The starting design is a 93-residue minibinder, and its target is a thioesterase domain-containing protein from Clostridia. The binder lays its first strand along the edge of a target strand, so that the two backbones pair, while a loop and a later strand reach towards a neighbouring target helix. Every structure here, and every effect on binding, is a model's reasonable guess, not a laboratory measurement.

Target sequence: MFKDYEHHANYYETDQMGCVHHSNFIRWMEEARIDMMEQMGCGYRSMEEAGIMSPVLEISCQYRTMVHFDDHILIRVRMKAYNAIRMTLSYEMRDKATGELRAAGESSHCFLNREGHPVSLKRTYPTWDEAFQKAMATQNI

Starting binder sequence: GTFTATVRQTLPKEYQRGRIRSVSAESDSPNVTVEASLRQEPDVVIIDIRITARKLGPFAVKLRTDGDPKEERSRDALIPPLIEFEQRLIRAS

This is the structural model for those sequences.
Amino acid sequence: MFKDYEHHANYYETDQMGCVHHSNFIRWMEEARIDMMEQMGCGYRSMEEAGIMSPVLEISCQYRTMVHFDDHILIRVRMKAYNAIRMTLSYEMRDKATGELRAAGESSHCFLNREGHPVSLKRTYPTWDEAFQKAMATQNI
Amino acid sequence: GTFTATVRQTLPKEYQRGRIRSVSAESDSPNVTVEASLRQEPDVVIIDIRITARKLGPFAVKLRTDGDPKEERSRDALIPPLIEFEQRLIRAS
Repeated sequence: MFKDYEHHANYYETDQMGCVHHSNFIRWMEEARIDMMEQMGCGYRSMEEAGIMSPVLEISCQYRTMVHFDDHILIRVRMKAYNAIRMTLSYEMRDKATGELRAAGESSHCFLNREGHPVSLKRTYPTWDEAFQKAMATQNI
Repeated sequence: GTFTATVRQTLPKEYQRGRIRSVSAESDSPNVTVEASLRQEPDVVIIDIRITARKLGPFAVKLRTDGDPKEERSRDALIPPLIEFEQRLIRAS
């Protein structure tokens, strides 16, 4: 159902040997997360307009093999868990041409109101709770 | 209240071609402090960054990884000195 995010490794992301520095993968995960949330109907811009913030609590990336200049990477983001007060996402980053796994990661998130206090989406923002539940149920169809 | 977030990067030892020896991180916001640490494990190197924000709001963190700083400015250019990432890790409207 949802499309993977595609990133084209740019020259400015690489060292003199054409290898992408590992910290760029965290930036790519953010880009892919934003894209996937938009496809799910739970986009960050709309959440912020509604007064909901969803910051990262933890993010991790396990690197496997090098990405080089001009490589095309497909990043699959999926909702691993959701329960109205926390969301966990998983990431798989694969070479588009070969399918080789380049890296895998996870991130966890909470939800805050405009005052920066933790909230339960089910109690405080029920239409958003329904949207996340729907996204969780339909992301693999 | 303060808000904390963690970033963990786990690299196979073969991945770090220039042999990372140290890490450091800094933020561009007076409301955000960052701590970076490096740990060697049998098969991997782990870079942890802990971000503590006293107020929600946009910020950037720059991570610097250095190889052996000794003696030469050899071709350690294979290890990029600074990476800016994730201004939305802790976001306020």

On the binder's first strand, Thr6, Arg8 and Thr10 pair backbone to backbone with the target's Leu57, Ile59, Cys61 and Tyr63. Phe3, Ala5, Val7 and Leu11 add greasy contacts, and Gln9 hydrogen-bonds to the target's Tyr63. In the loop that follows, binder Tyr15 lies against the target's His22, Tyr63, Thr65 and Met66. Binder Arg17 and Arg91 form salt bridges with the target's Asp15 and Glu48. Each mutant below is compared with the working design, meaning the best design so far.

The first edit is L82E, on a late binder strand, where Leu82 has no steady contact with the target. Would the L82E mutant bind the target weaker than the working design, or stronger?

Prediction: Stronger, most likely. L82E joins the working design. Glu82 has no steady target contact either, so the contacts don't explain the gain. One possibility is that a charged side chain is simply more at ease than leucine in a spot that touches nothing greasy.

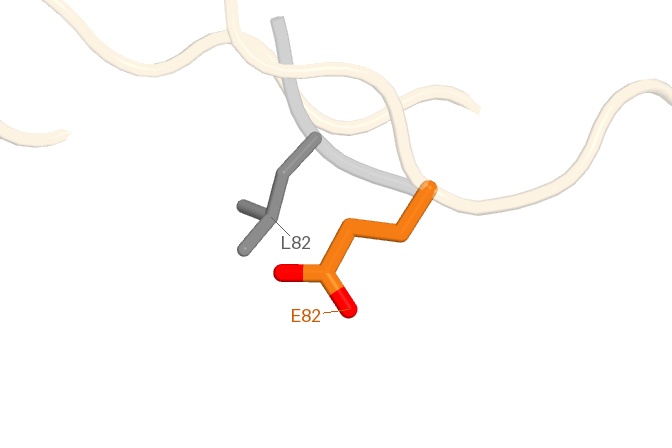
L82E on the binder, with the old side chain in gray and the new one in orange; no target residue is close enough to be drawn in blue. Dashes in these pictures mark polar contacts in a single prediction; the text goes by what most predictions agree on, which may be fewer bonds.

Thr6 sits on the first strand, its backbone paired with the target's Leu57 and Ile59. Could you describe how the T6L mutant fares against the working design?

Prediction: It fares worse, and the working design stays as it was. Leu6 keeps the backbone pairing and adds contact with the target's Glu58, but the whole pose shifts. Binder Leu56, Ile83 and Phe85 lose contacts with the target's Leu112, His21 and Ser23. Leucine's extra greasy bulk, set beside a charged glutamate, may be what disturbs the fit.

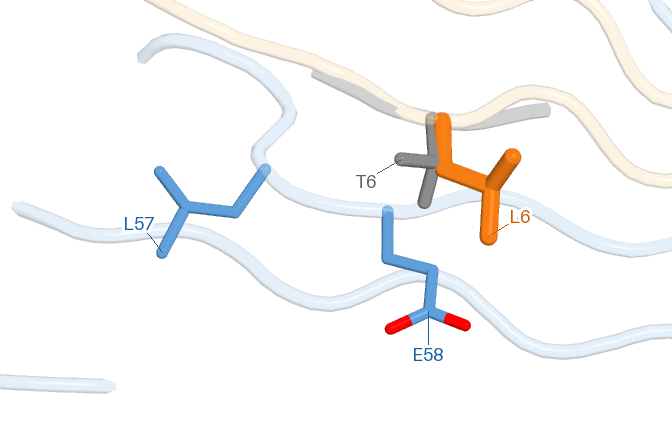
T6L on the binder, shown with the target's Leu57 and Glu58.

Gln9, also on the first strand, lies against the target's Ile26 and Tyr63 and hydrogen-bonds to Tyr63. If the binder carried Q9M, would its binding to the target get stronger?

Prediction: Yes, it would get stronger, and Q9M is carried forward. Met9 still covers Ile26 and Tyr63 but gives up the hydrogen bond, and Ala5 and Val7 loosen from the target's Leu57 and Ile59. The likely reason is that a long, flexible, greasy side chain suits this largely greasy spot better than a polar amide.

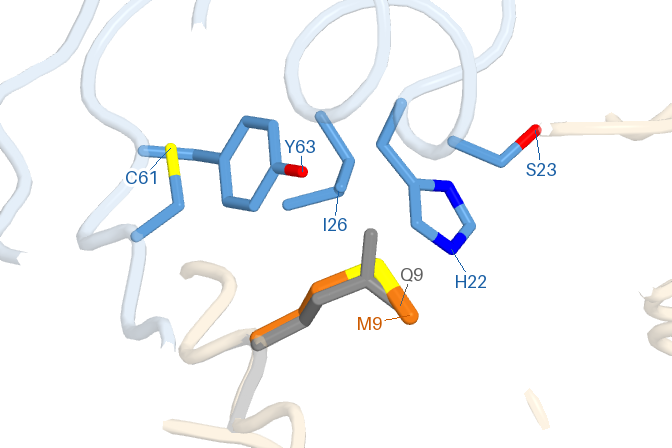
Q9M on the binder, shown with the target's His22, Ser23, Ile26, Cys61 and Tyr63.

The next mutant carries F85M + I90V. Phe85, on the late strand, only grazes the target's Ile26, while Ile90, in the tail, lies against Tyr44. Would this mutant bind weaker than the working design, or stronger?

Prediction: Probably neither; the two look roughly equal, and neither edit is kept. Met85 grazes Ser23 instead, and Val90 lightly meets Ser54 and Pro55. Both edits trade one greasy side chain for another, which may be why little changes.

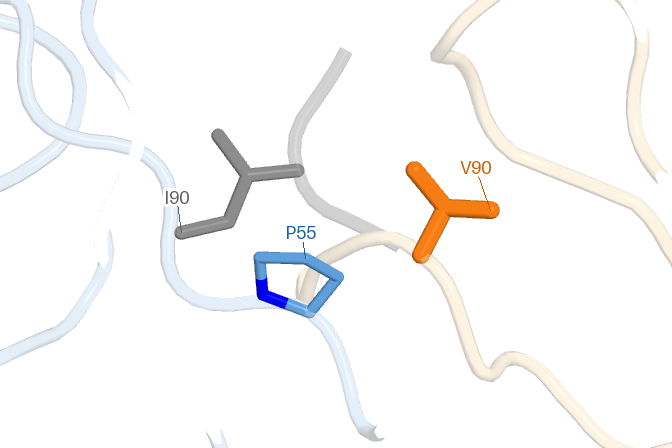
I90V on the binder, shown with the target's Pro55.

Val7 points from the first strand onto the target's Ile26. How, does the V7P mutant fare against the working design?

Prediction: It fares far worse, and the edit is dropped. The model finds no placement for this mutant that can be trusted, so there are no new contacts to read. Proline has no backbone N–H to offer and fits poorly within a strand, which probably matters in a segment that binds through strand pairing.

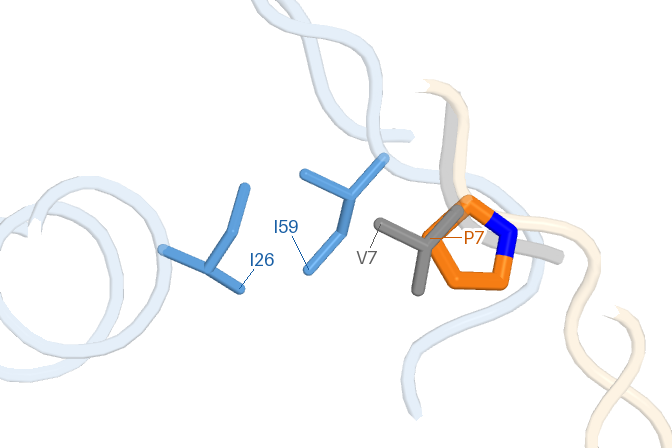
V7P on the binder, shown with the target's Ile26 and Ile59.

Arg8 pairs through its backbone with the target's Ile59 and Cys61. If the binder carried R8W, would its binding get stronger?

Prediction: No, it would weaken instead, and by a large margin. The working design is unchanged. Again the model offers no reliable placement, so the cause can't be read from contacts. A bulky, greasy ring in place of a charged, flexible chain may be poorly tolerated here.

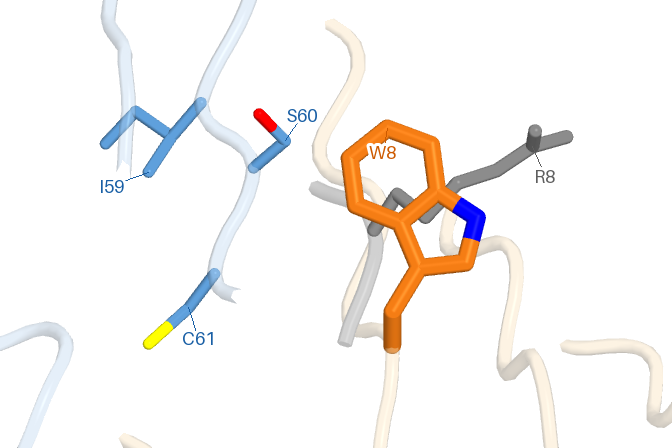
R8W on the binder, shown with the target's Ile59, Ser60 and Cys61.

Ala5, near the start of the first strand, makes only light contact with the target's Val56 and Leu57. Would the A5L mutant bind weaker than the working design, or stronger?

Prediction: Probably neither; it comes out about equal, so Ala5 stays for now. Leu5 does fill more space, resting on Val56, Leu57 and Glu58, while binder Leu89 moves from the target's Pro55 to Met53. The added contact brings no clear gain, and the contacts don't show why.

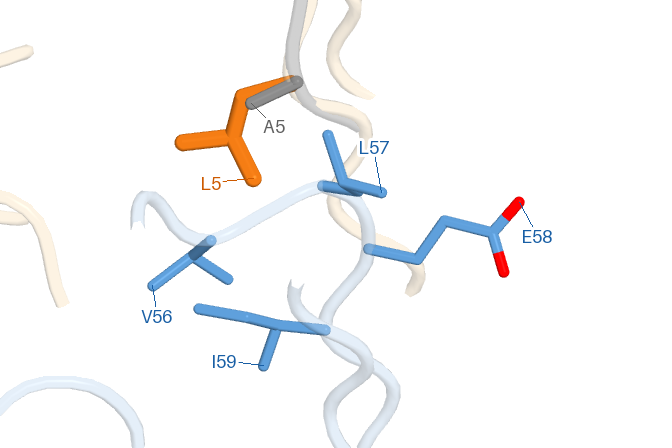
A5L on the binder, shown with the target's Val56, Leu57, Glu58 and Ile59.

Now take I20E + R88K. Ile20, in the loop after the first strand, brushes the target's His22, and Arg88, near the tail, lies against Tyr44. How does this mutant fare against the working design?

Prediction: It fares worse, and neither edit is kept. The pose shifts. Glu20 has no steady target contact, Lys88 lightly touches Glu48 and Met53, and Val7 gains contact with the target's Ile59. Swapping a greasy residue for a charged one at position 20 may contribute, but the two edits can't be separated.

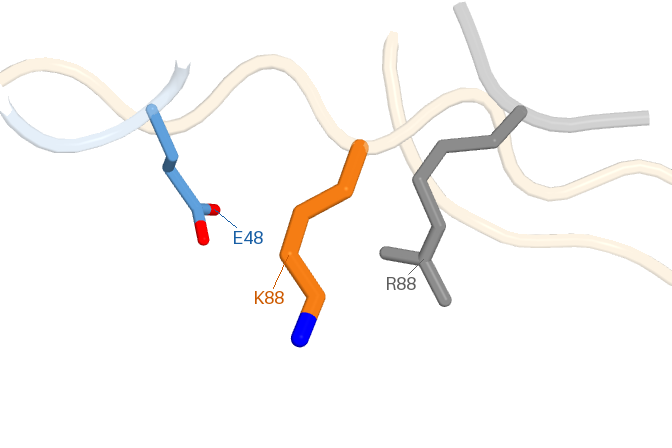
R88K on the binder, shown with the target's Glu48.

The next pair is T6S + A77H. Thr6 still pairs through its backbone with the target's Leu57 and Ile59, while Ala77, in a loop, has no steady target contact. If the binder carried both, would its binding get stronger?

Prediction: No, binding would stay about the same, and the working design stands. Ser6 keeps both backbone partners, His77 touches nothing steadily, and Val7 gains contact with the target's Ile59. Serine is small and polar like threonine, which fits the lack of change.

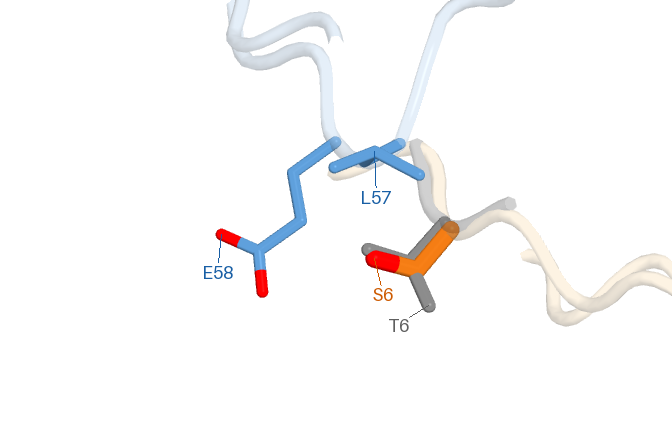
T6S on the binder, shown with the target's Leu57 and Glu58.

A5L returns, this time in A5L + T65D. Ala5 lightly touches the target's Val56 and Leu57, and Thr65, on a middle strand, lightly touches His21 and His22. Would this mutant bind weaker than the working design, or stronger?

Prediction: Stronger, most likely, and both edits are carried forward. Leu5 rests on Val56, Leu57, Glu58 and Ile59. Asp65 hydrogen-bonds to His21 and His22, and binder Tyr15 and Ile20 now settle on His22 too. Since A5L alone changes little, the gain seems to depend on T65D, alone or together with Leu5. An acidic side chain is a natural partner for two histidines.

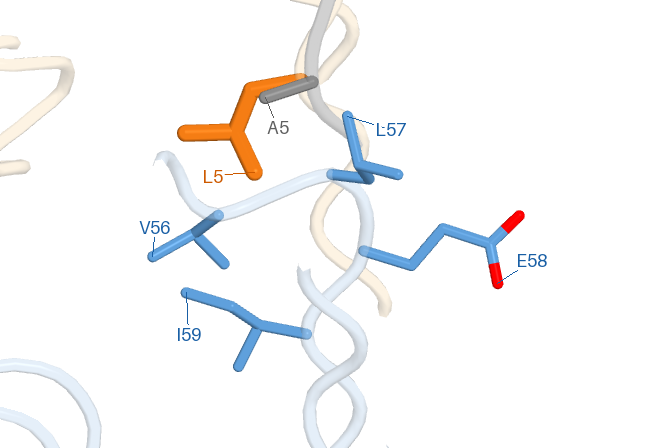
A5L on the binder, shown with the target's Val56, Leu57, Glu58 and Ile59.

Consider R8F + Y15M. Arg8 holds its backbone pairing with the target's Ile59 and Cys61, and Tyr15 lies against His22, Tyr63, Thr65 and Met66. How does this mutant fare against the working design?

Prediction: It fares far worse, and both edits are dropped. Phe8 keeps the pairing and also rests on Glu58 and Ser60. Met15 loses His22, as does binder Ile20, and binder Gln16 loses its hydrogen bond to the backbone of the target's Val20 and its contact with Met66. Losing the aromatic ring at position 15 may hurt, but Phe8 could be equally to blame.

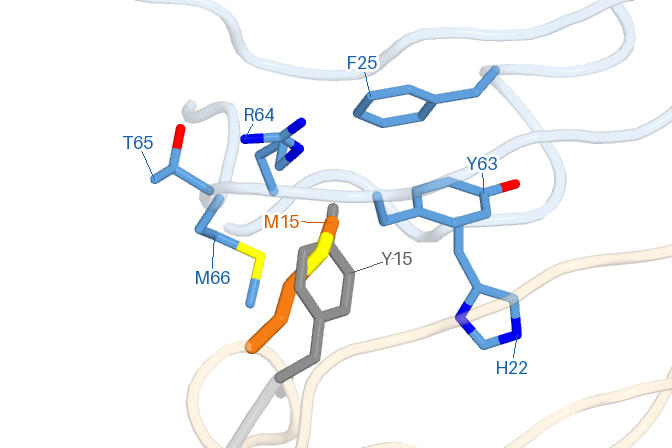
Y15M on the binder, shown with the target's His22, Phe25, Tyr63, Arg64, Thr65 and Met66.

Val7 now lies against the target's Ile59. If the binder carried V7I, would its binding get stronger?

Prediction: No, binding would stay about the same, and Val7 remains. Ile7 reaches both Ile26 and Ile59, though binder Tyr15 loses its contact with His22. Isoleucine is greasy like valine and only slightly larger, so a small effect is unsurprising.

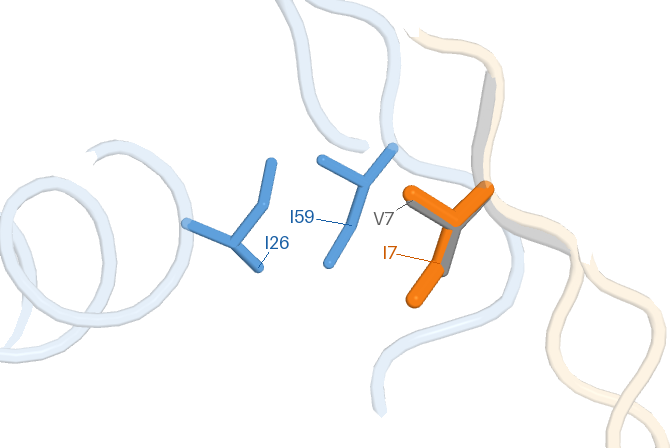
V7I on the binder, shown with the target's Ile26 and Ile59.

On the late strand, the next mutant carries I83S + E84G. Ile83 lies against the target's Ser23 and Ile26, and Glu84 just touches Glu30. Would it bind weaker than the working design, or stronger?

Prediction: Probably neither; it looks roughly equal, and the working design is kept. Ser83 only grazes Ser23, while the backbone of Gly84 hydrogen-bonds to Ser23 and Arg27. Binder Met9, Pro69 and Arg73 gain contacts with the target's Ser23, Asp15 and Tyr11, but Gln16 loses its bond to Val20. Lost greasy contact and new polar contact may roughly cancel.

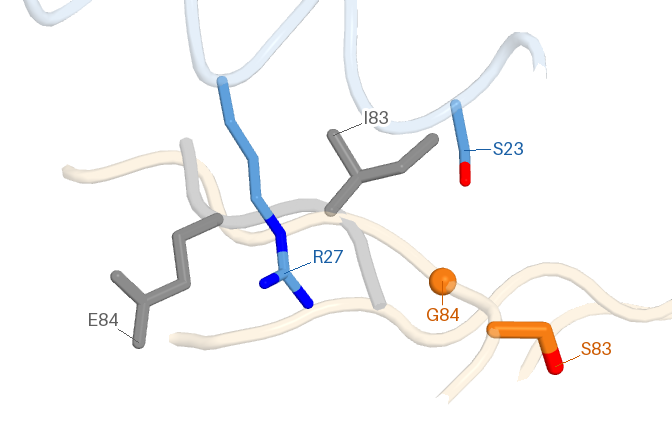
I83S and E84G on the binder, shown with the target's Ser23 and Arg27.

Next comes M9I + I90V. Met9 covers the target's His22, Ile26 and Tyr63, and Ile90 lies against Met53. How does this mutant fare against the working design?

Prediction: It fares far worse, and neither edit is kept. Ile9 holds on to Tyr63 alone, while Val90 still meets Met53. The backbone of binder Glu82 gains a hydrogen bond to Ser23, but Tyr15 loses His22 and Gln16 loses Val20 and Met66. Isoleucine is shorter than methionine and may not reach as far. I90V was close to neutral beside F85M in an earlier background, which hints at position 9 without proving it.

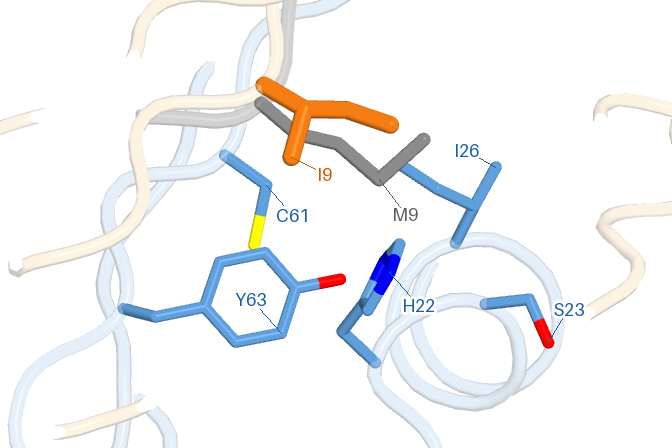
M9I on the binder, shown with the target's His22, Ser23, Ile26, Cys61 and Tyr63.

Thr4, near the start of the first strand, lightly touches the target's Val56 and Leu57. If the binder carried T4V, would its binding get stronger?

Prediction: No, binding would stay about the same, and Thr4 stays. Val4 makes the same light contacts. The two side chains are close in size, and at so slight a contact the change in polarity seems to matter little.

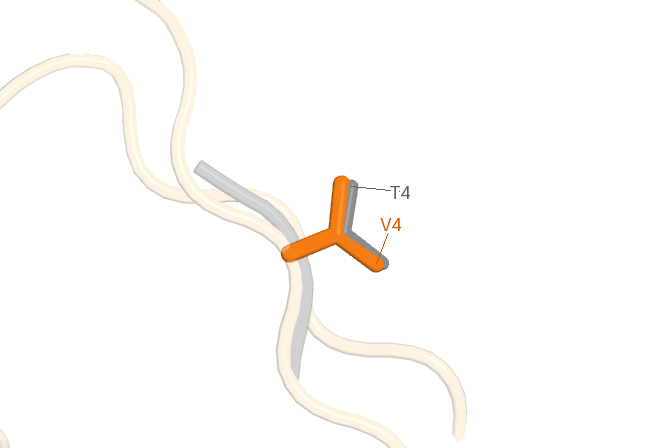
T4V on the binder; no target residue is close enough to be drawn.

The next mutant is Y15H + E72N. Tyr15 covers the target's His22, Tyr63, Thr65 and Met66, and Glu72, in a loop, just touches Gln16. Would it bind weaker than the working design, or stronger?

Prediction: Weaker, most likely, and both edits are dropped. His15 keeps Thr65 and Met66 but loses His22 and Tyr63, and Asn72 lightly touches the target's Asp15 and His21. Binder Leu89 gains Met53, while Gln16 loses Val20 and Ile20 loses His22. Histidine's smaller, more polar ring may cover this patch less well, though E72N can't be ruled out as a cause.

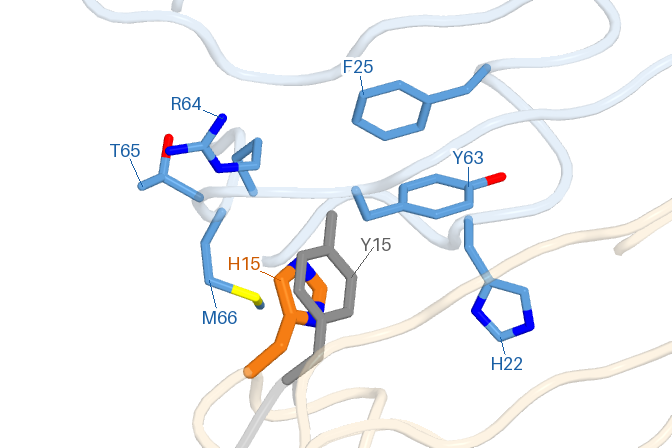
Y15H on the binder, shown with the target's His22, Phe25, Tyr63, Arg64, Thr65 and Met66.

The last mutant carries I20D + E82F. Ile20 lies against the target's His22, and the backbone of Glu82 hydrogen-bonds to Arg27. How does it fare against the working design?

Prediction: It fares worse, and the working design stays as it was. The pose shifts, and neither Asp20 nor Phe82 has a steady target contact. Arg8 gains Ser60 and Tyr15 gains a hydrogen bond to His22, but Tyr15 loses Tyr63 and Thr65, and Pro12 loses Arg64. A charged residue where a greasy one touched His22 may be part of the problem, but E82F arrives with it.

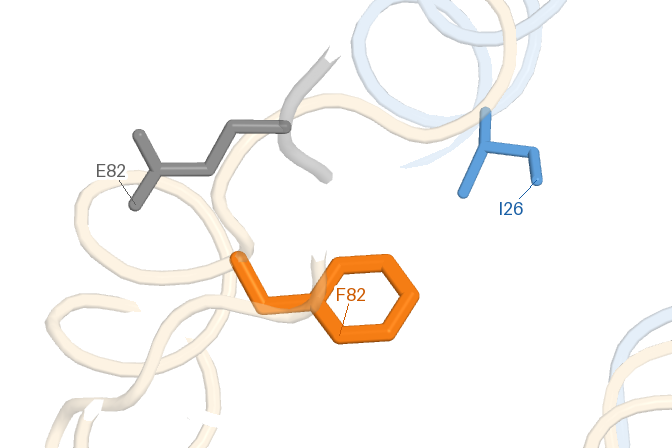
E82F on the binder, shown with the target's Ile26.

The best design overall therefore carries A5L + Q9M + T65D + L82E, and it is predicted to bind far better than the start.

Final binder sequence: GTFTLTVRMTLPKEYQRGRIRSVSAESDSPNVTVEASLRQEPDVVIIDIRITARKLGPFAVKLRDDGDPKEERSRDALIPPEIEFEQRLIRAS

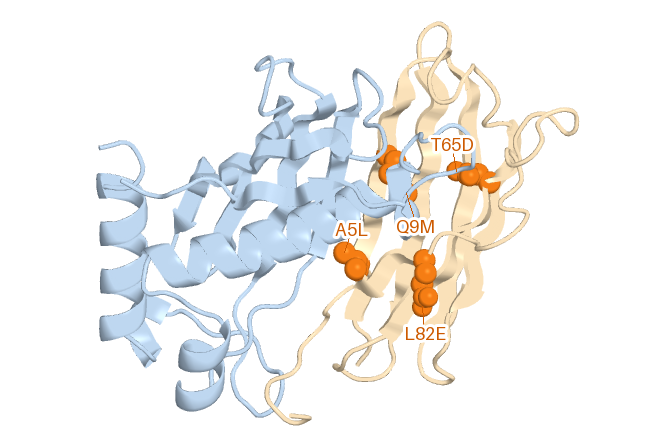
The whole final complex, with the target in pale blue, the binder in pale orange and the side chains that differ from the start as orange spheres.

What does this target want from a binder? Above all, the predictions favor a first strand that pairs cleanly with the target's strand from Leu57 to Tyr63. Position 6 should stay small and polar: serine does as well as threonine, while leucine does worse. Position 7 wants a greasy residue suited to a strand, valine or isoleucine, and not proline. Position 8 is best left as arginine, since tryptophan fares far worse alone, as does phenylalanine alongside Y15M. Position 9 favors long, flexible methionine over glutamine, and probably over isoleucine, which was tried only with I90V. Position 5 accepts leucine, with no clear gain from that edit alone.

Around the target's His21 and His22, the predictions favor an acidic residue at position 65, though aspartate was tested only together with Leu5. Tyrosine looks best at position 15 and a greasy residue at position 20, but every replacement there came with a second edit. At position 82, glutamate beats leucine for reasons the contacts don't reveal. Positions 4, 83, 84, 85 and 90 seem more forgiving in the changes tried, with the caveat that all but position 4 were tested only in pairs. The things to avoid are proline or a bulky misfit in the pairing strand, and charge where a greasy side chain meets His22. More contact alone is no guarantee: Leu6 and Phe8 both gain some, in mutants that are predicted to bind worse.